# An antibody Fv against a cyanobacterial cyclic nucleotide-binding domain

The binder covers an acidic strand, the loop that follows it and the nearby N-terminus of a cyclic nucleotide-binding domain-containing protein from Cyanobacteriota. This surface offers charges, hydrophobic side chains and exposed backbone.

Target sequence: MLTTVERLLFVRRVPIFKELRDDFIVRLASVMDELEFPTNYTIFQAGDEGRSLYIVVSGKVKVHIGNQQLAVFPKGESFGEMSVFDAQPRSASATTLEACECLELTQEQLYEAIDETPEIAVNIIGILSRRIRELNEKINAIAAKN

Starting Fv: VH: QVQLQQSGAELVRPGTSVKISCKASGYKSTKNVIGWVKQRPGHGLEWIGDIFSHGGKINYNEKFKGKATLTADTSSSTAYMQLSSLTSEDSAVYFCATAYQGEEYWGQGTTLTVSS VL: DIQMTQSSSSFSVSLGDRTTITCKASEDIDDFQAWFQQKPGNAPRLLISGDNDKQTGVPSRFSGSGSGKDYTLSITSLQTEDVATYYCQQYYENTRTFGGGTKLEIK

Predicted structure:
Amino acid sequence: MLTTVERLLFVRRVPIFKELRDDFIVRLASVMDELEFPTNYTIFQAGDEGRSLYIVVSGKVKVHIGNQQLAVFPKGESFGEMSVFDAQPRSASATTLEACECLELTQEQLYEAIDETPEIAVNIIGILSRRIRELNEKINAIAAKN
Amino acid sequence: QVQLQQSGAELVRPGTSVKISCKASGYKSTKNVIGWVKQRPGHGLEWIGDIFSHGGKINYNEKFKGKATLTADTSSSTAYMQLSSLTSEDSAVYFCATAYQGEEYWGQGTTLTVSS
Amino acid sequence: DIQMTQSSSSFSVSLGDRTTITCKASEDIDDFQAWFQQKPGNAPRLLISGDNDKQTGVPSRFSGSGSGKDYTLSITSLQTEDVATYYCQQYYENTRTFGGGTKLEIK
Repeated sequence: MLTTVERLLFVRRVPIFKELRDDFIVRLASVMDELEFPTNYTIFQAGDEGRSLYIVVSGKVKVHIGNQQLAVFPKGESFGEMSVFDAQPRSASATTLEACECLELTQEQLYEAIDETPEIAVNIIGILSRRIRELNEKINAIAAKN
Repeated sequence: QVQLQQSGAELVRPGTSVKISCKASGYKSTKNVIGWVKQRPGHGLEWIGDIFSHGGKINYNEKFKGKATLTADTSSSTAYMQLSSLTSEDSAVYFCATAYQGEEYWGQGTTLTVSS
Repeated sequence: DIQMTQSSSSFSVSLGDRTTITCKASEDIDDFQAWFQQKPGNAPRLLISGDNDKQTGVPSRFSGSGSGKDYTLSITSLQTEDVATYYCQQYYENTRTFGGGTKLEIK
């Protein structure tokens, strides 16, 4: 468990919260749940319903479909955001590669943050756009091998 | 300091059930995974299953489905394992464990003796 | 089920010597492997997981290596406090299986 000060400092550095007002950062830091996972624990599976995204405080989480790794998210990165926005089942599984601490951001908390500071939505769009480009590169590399 | 305190040793008869507790302390209200391990003399360690206190997700080793039932009470920071239809094969030391801030913590163990 | 085999059940080793403990998985477990130490009367203690991710307070003389099916725990300069039983564990895909254990004894 992070101290109150440590959590505040961590949340200020999370990319999706760039531009968020300090008073709202303090509120988010006080209300987000801190989750603790052991090594190789599947936080959610593809096809699960989910209404939260997760932010890695420590450790690493891989996102995968079956045995195909799509990405690895270290400290400061977030995952699970797609189901929050499109209300669809999880598109992939998320499994810890080491013991992890995560912050859980619920759909309600995220939408409240966006209502207060619309730039959060722009930040998330930017992150998703980058991830789409990275997936396109992986798809092209796989196609070139075939 | 993070501590897992397990309930005391049990001496029970075959065919009965027992419920072992694992109380966490030394960290603020945290949502975490409690795992359970069996150790029989001369047989090493066996993973029984784990339970996530947030949302109650449970994973079982197939060998223990129907034998073990995992529950958690988040208000008391206590996880429970119930063992049913006890036989002499269930005589063992049982441990609970959790991860917190990148470290693993274990309970002191609960010795279960199933005797007629 | 993935089986974990520790080929030796015990070793007798001199203080200060290097020793290795081996573990073989029945399938490729993609480095989802861990080493535990257990001293008599105590709970197991996680030492190393994954490639060589040591837990806090684990002495530098412990190291893990391996890939695929074959994994090794090395202890350099064996000390009296290292007398224990060592278990390997696989944690591939929501399952967890321990090896049979290897007991280290001092000559």

All structures and binding effects described here come from computation, and none is measured at the bench. Numbering runs sequentially along each chain, without an antibody scheme. Binder residues are marked VH or VL, and unmarked residues are the target's. Each design is built on the best one so far, the template, and compared with it.

## The VH loops over the strand and its adjoining loop

VH Gly102, in CDR-H3, only grazes the target's Glu36 and Ala99. What happens with VH p.Gly102Phe?

Predicted affinity falls sharply, and no reliable binding pose emerges. Perhaps a ring has no room here, or the loop needs glycine's backbone freedom.

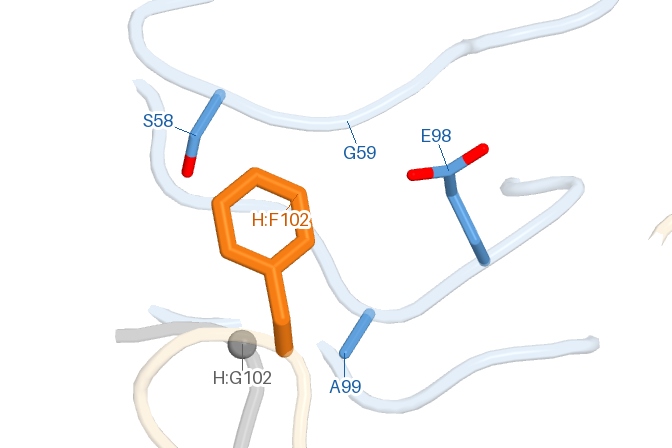
VH p.Gly102Phe near target Glu98 and Ala99, with the old side chain in gray, the new one in orange and target residues in blue. Throughout, dashed lines are the polar contacts of just the one model drawn; the text goes by what most predictions agree on, which may be fewer bonds.

VH Asp50, in CDR-H2, rests against target Tyr41. What does one extra methylene, VH p.Asp50Glu, do?

It is expected to hurt. The glutamate still meets Tyr41, while VH Asn32 loses its contact with Glu36. The added length may shift its neighbours without gaining anything.

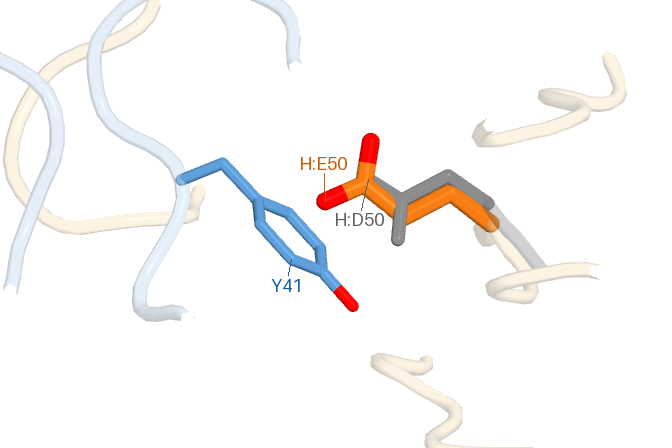
VH p.Asp50Glu beside target Tyr41.

## The VL edge

VL Phe32, in CDR-L1, lies against target Lys62. How does VL p.Phe32Asp fare?

Predicted affinity rises, and this design becomes the template. The aspartate forms a salt bridge with Lys62, and VL Tyr92 gains a hydrogen bond to Asn67. A carboxylate probably suits this polar edge better than a hydrophobic ring.

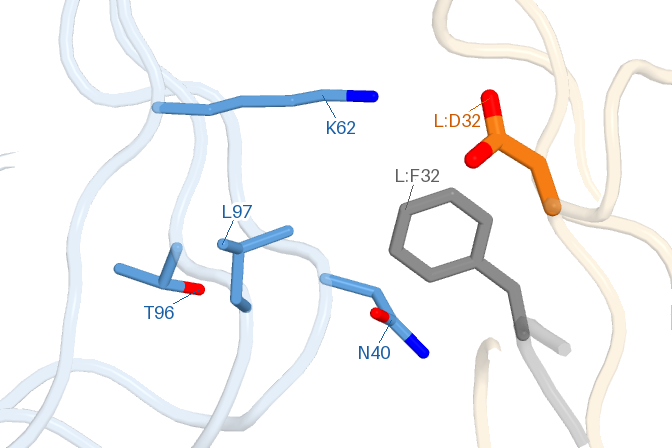
VL p.Phe32Asp with target Asn40 and Lys62.

VL Asn94, in CDR-L3, touches target Thr42 and hydrogen-bonds to it. What follows from VL p.Asn94Glu?

Predicted affinity is far lower. The complex cannot be placed with confidence, so no contacts explain why this template tolerates the substitution so poorly.

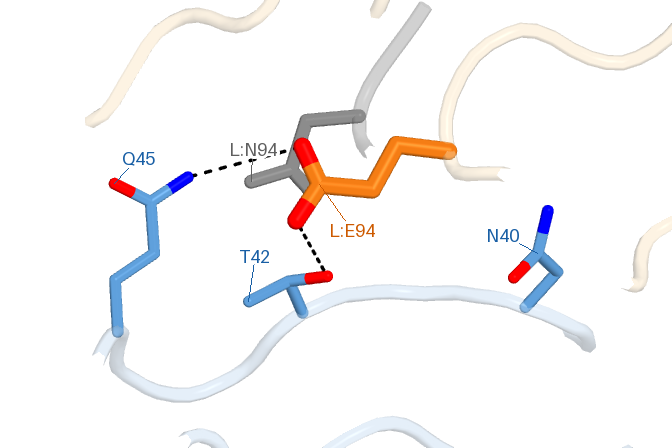
VL p.Asn94Glu near target Asn40, Thr42 and Gln45.

## From the target's N-terminus to Tyr41

VH Lys28 touches Met1, while VH His54 touches Leu35 and hydrogen-bonds to Glu104. VH Gln101 hydrogen-bonds with Met1 and Glu36 and contacts Glu101, and VH Gly102 skims Ala99. What if all four change, as VH p.Lys28Leu/p.His54Leu/p.Gln101Trp/p.Gly102Leu?

The design is far inferior by the score and has no dependable pose. Trading polar contacts for hydrophobic bulk may be the cause, but no single substitution can be blamed.

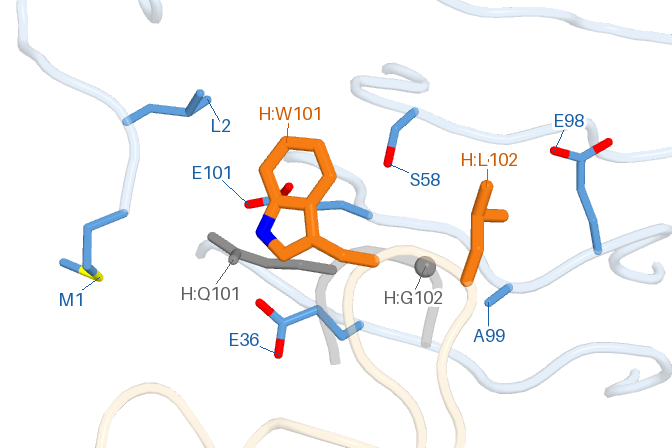
VH p.Gln101Trp/p.Gly102Leu among target Met1, Glu36, Ala99 and Glu101.

And VH p.Gly102Phe alone, now on the template carrying VL Asp32, where the glycine just brushes Ala99?

Again predicted affinity decreases steeply and the pose is uncertain. This supports the inference that the position has little tolerance for bulk.

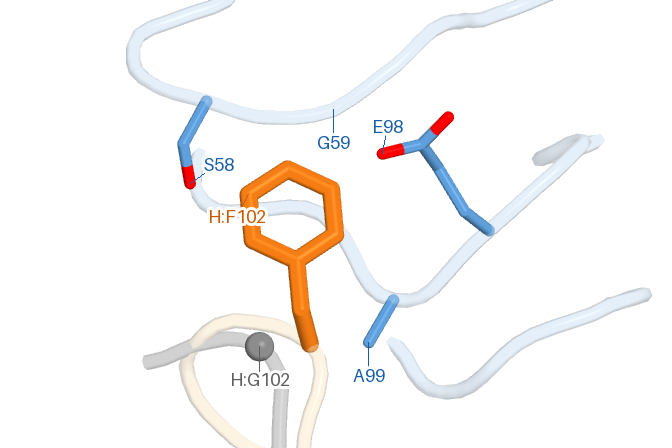
VH p.Gly102Phe laid onto the template's pose, near target Ser58, Gly59, Glu98 and Ala99.

VH Val33, in CDR-H1, sits against Pro38 and Tyr41. What does VH p.Val33Glu bring?

It brings a large fall in predicted affinity, with no trustworthy pose. The two target rings likely favor a small nonpolar partner, and a carboxylate would also lie near the acidic Glu36.

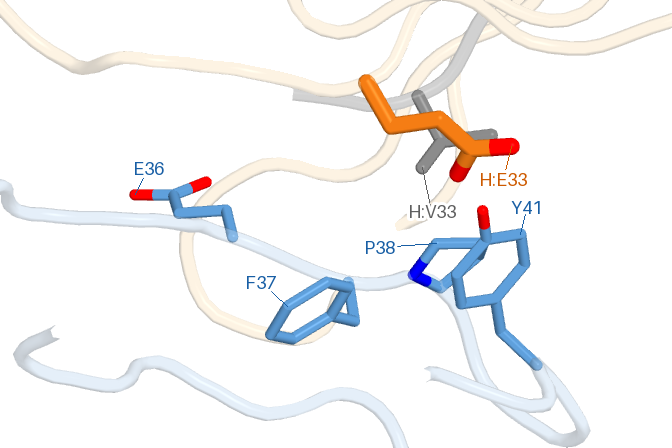
VH p.Val33Glu with target Glu36, Phe37, Pro38 and Tyr41.

## CDR-L3 and the Glu36 strand

Back at VL Asn94, with its hydrogen bond to Thr42, how does VL p.Asn94Tyr compare?

Predicted affinity is lower. The tyrosine spreads over Asn40, Tyr41 and Thr42 but lacks the hydrogen bond. CDR-H1 gains contacts, including a salt bridge from VH Lys31 to Glu104, yet the VL Asp32 salt bridge disappears, as do hydrogen bonds from VL Tyr92 and VH Lys57. The ring may shift the whole Fv at a net cost.

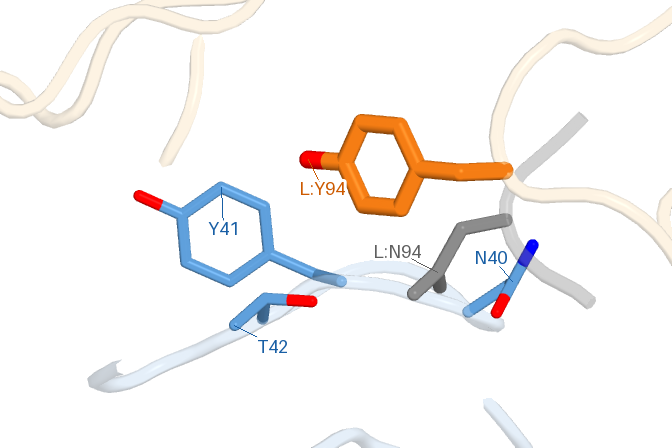
VL p.Asn94Tyr at target Asn40, Tyr41 and Thr42, with the template laid onto the new pose.

VH Lys31 forms a salt bridge with Asp33, touches Leu35 and pairs backbones with Glu36, which VH Asn32 scarcely reaches. VH Ala99 contacts Pro38, and VL Tyr91 contacts Asn40. What comes of VH p.Lys31Asn/p.Asn32His/p.Ala99Leu with VL p.Tyr91Gln?

Predicted affinity increases, and all four enter the template. VH Asn31 keeps the backbone pairing and exchanges the salt bridge for a hydrogen bond to the Glu34 backbone. VH His32 and the VH Gly102 backbone now hydrogen-bond to Glu36, VH Leu99 lies against Glu36, Pro38 and target Ala99, and VL Gln91 bonds to Asn40. A closer fit around Glu36 plausibly outweighs hydrogen bonds lost by VH Lys57 and VH Tyr100, though the credit cannot be divided.

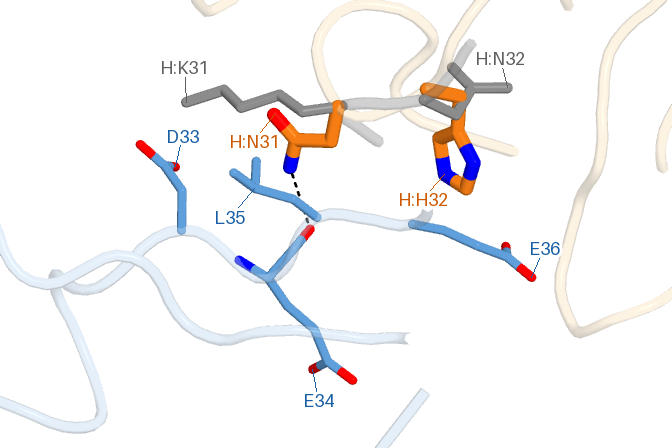
VH p.Lys31Asn/p.Asn32His along target Asp33, Glu34, Leu35 and Glu36.

In this template, VL Asn94 touches Thr42 and hydrogen-bonds to its backbone. What does VL p.Asn94Glu do here?

This time it is expected to help, and it is carried forward. The glutamate keeps that bond and also reaches Tyr41. VH Lys57, VH Gln101 and VL Asp32 gain hydrogen bonds, while the VL Gln91 side chain lets go of Asn40. The preceding four substitutions may have seated the Fv so that glutamate fits: one substitution can have opposite effects on different templates.

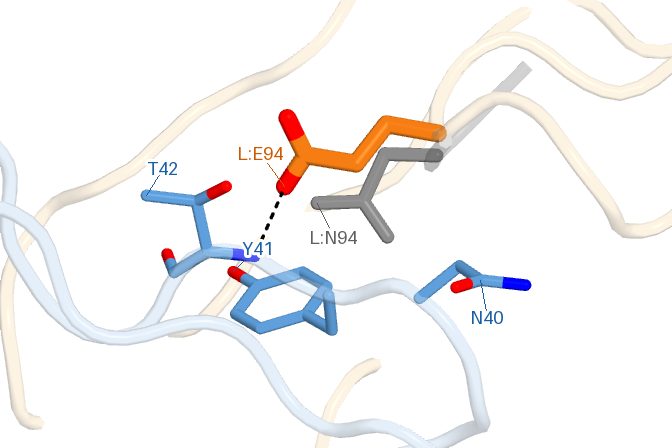
VL p.Asn94Glu at target Asn40, Tyr41 and Thr42, with the earlier binder laid onto the new pose.

## Around Leu35 and Phe37

VH Asp50 now lightly brushes Tyr41, and VH Phe52 covers Leu35 and Phe37. VH Gln101 hydrogen-bonds with Met1 and Glu36, and VL Arg96 with the Thr39 backbone. How does VH p.Asp50Ala/p.Phe52Met/p.Gln101Ile with VL p.Arg96Gln turn out?

Predicted affinity falls a long way, and no pose is convincing. Losing aromatic packing and polar anchors together could explain it, but their shares are unknown.

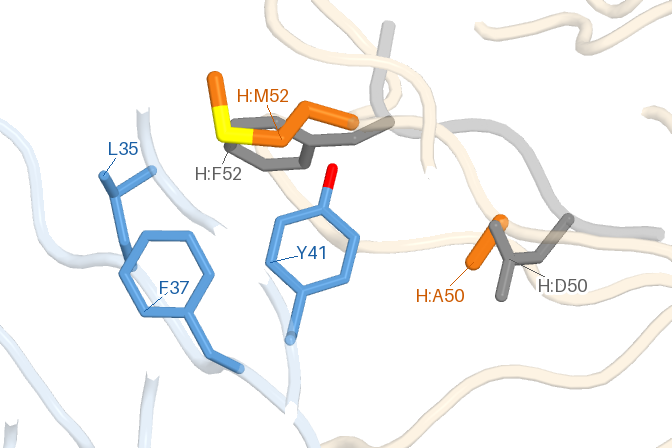
VH p.Asp50Ala/p.Phe52Met with target Leu35, Phe37 and Tyr41.

VH Asn31 bonds to the strand's backbone, and VH Gln101 to Met1 and Glu36. VL Gln91 touches Thr39 and bonds through its backbone to Asn40, which VL Tyr92 hardly meets. What about VH p.Asn31Leu/p.Gln101Lys with VL p.Gln91Glu/p.Tyr92Thr?

By the score it is far inferior, and its placement is unresolved. Leucine cannot make asparagine's side-chain hydrogen bond, and the new charges may be poorly accommodated, but neither effect is isolated.

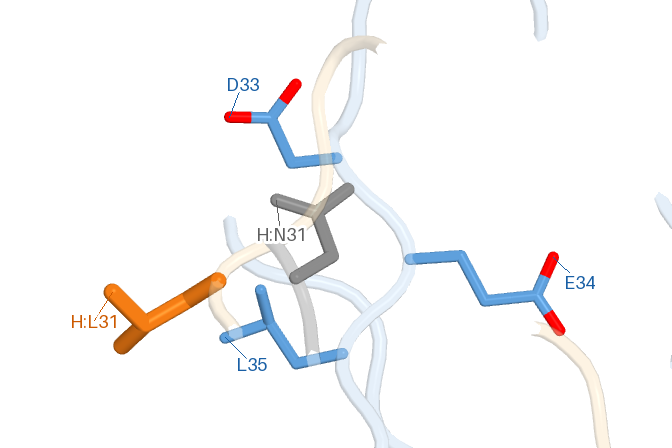
VH p.Asn31Leu beside target Asp33, Glu34 and Leu35.

What if only the ring over Leu35 and Phe37 changes, through VH p.Phe52Val?

Predicted affinity decreases greatly. Valine reaches neither residue and merely grazes Tyr41. VH Gln101 also loses Met1, although CDR-L3 gains hydrogen bonds. The hydrophobic patch appears to need a larger cover.

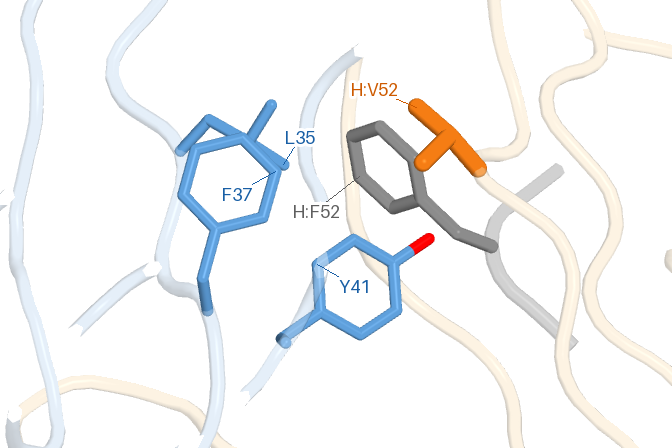
VH p.Phe52Val with target Leu35, Phe37 and Tyr41.

VH Asn31 hydrogen-bonds with Glu34 and Glu36, and VH His54 touches Asp33 and Leu35 while bonding to Glu104. VH Gln101 holds Met1 and Glu36, and VL Asp32 bonds to Asn40. Where does VH p.Asn31Lys/p.His54Lys/p.Gln101Asn with VL p.Asp32Asn lead?

Predicted affinity is about unchanged, so the template stays. VH Lys54 forms salt bridges with Asp33 and Glu104, VH Lys31 pairs backbones with the strand, and both new asparagines preserve their predecessors' contacts. VH Lys28, however, loses its salt bridge to Asp33, and VH His32 its hydrogen bond to Glu36. Gains and losses seem to cancel.

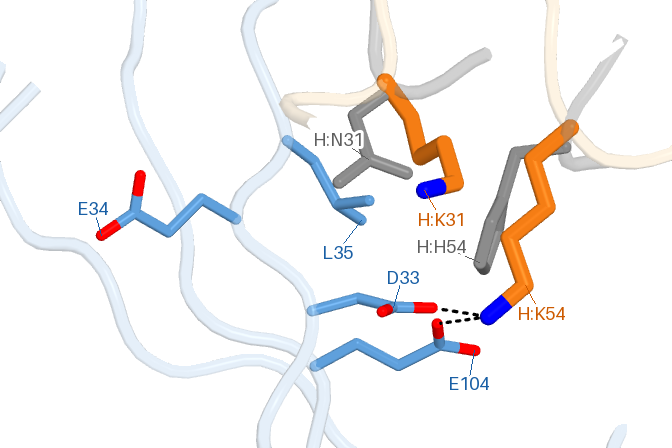
VH p.Asn31Lys/p.His54Lys near target Asp33, Glu34, Leu35 and Glu104.

## The whole interface

The best design carries VH p.Lys31Asn/p.Asn32His/p.Ala99Leu and VL p.Phe32Asp/p.Tyr91Gln/p.Asn94Glu. Its predicted affinity is far higher than the starting Fv's, and its interface is modelled with confidence.

Its sequence: VH: QVQLQQSGAELVRPGTSVKISCKASGYKSTNHVIGWVKQRPGHGLEWIGDIFSHGGKINYNEKFKGKATLTADTSSSTAYMQLSSLTSEDSAVYFCATLYQGEEYWGQGTTLTVSS VL: DIQMTQSSSSFSVSLGDRTTITCKASEDIDDDQAWFQQKPGNAPRLLISGDNDKQTGVPSRFSGSGSGKDYTLSITSLQTEDVATYYCQQQYEETRTFGGGTKLEIK

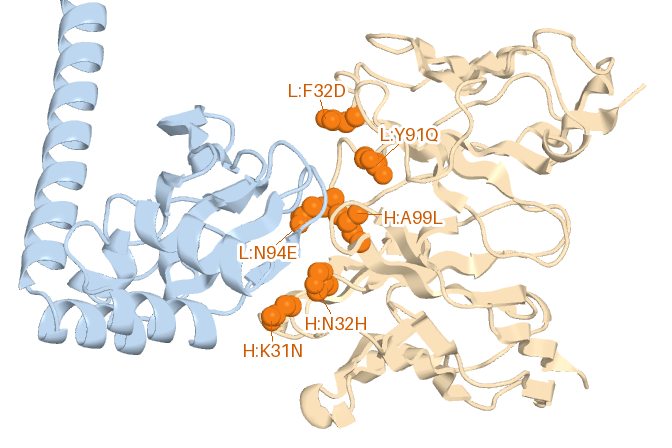
The whole final complex, with the target pale blue, the binder pale orange and side chains that differ from the start as orange spheres.

So what does this target want? The predictions favor a hydrophobic centre, with a large ring at VH 52 over Leu35 and Phe37 and a small nonpolar side chain at VH 33 against Pro38 and Tyr41. Along the strand they favor, as a group, hydrogen-bonding residues at VH 31 and 32 and leucine at VH 99. An amide at VH 101 suits the Met1 backbone.

On the target's loop they favor polar partners: a small one at VL 32 for Asn40, glutamine at VL 91, and VL Arg96 and VH Lys57 for the exposed backbone. Glutamate at VL 94 is favored only once the substitutions at VH 31, 32 and 99 and VL 91 are in place.

The predictions argue against bulk at VH 102, an acid at VH 33, a longer acid at VH 50, a small side chain at VH 52 and tyrosine at VL 94.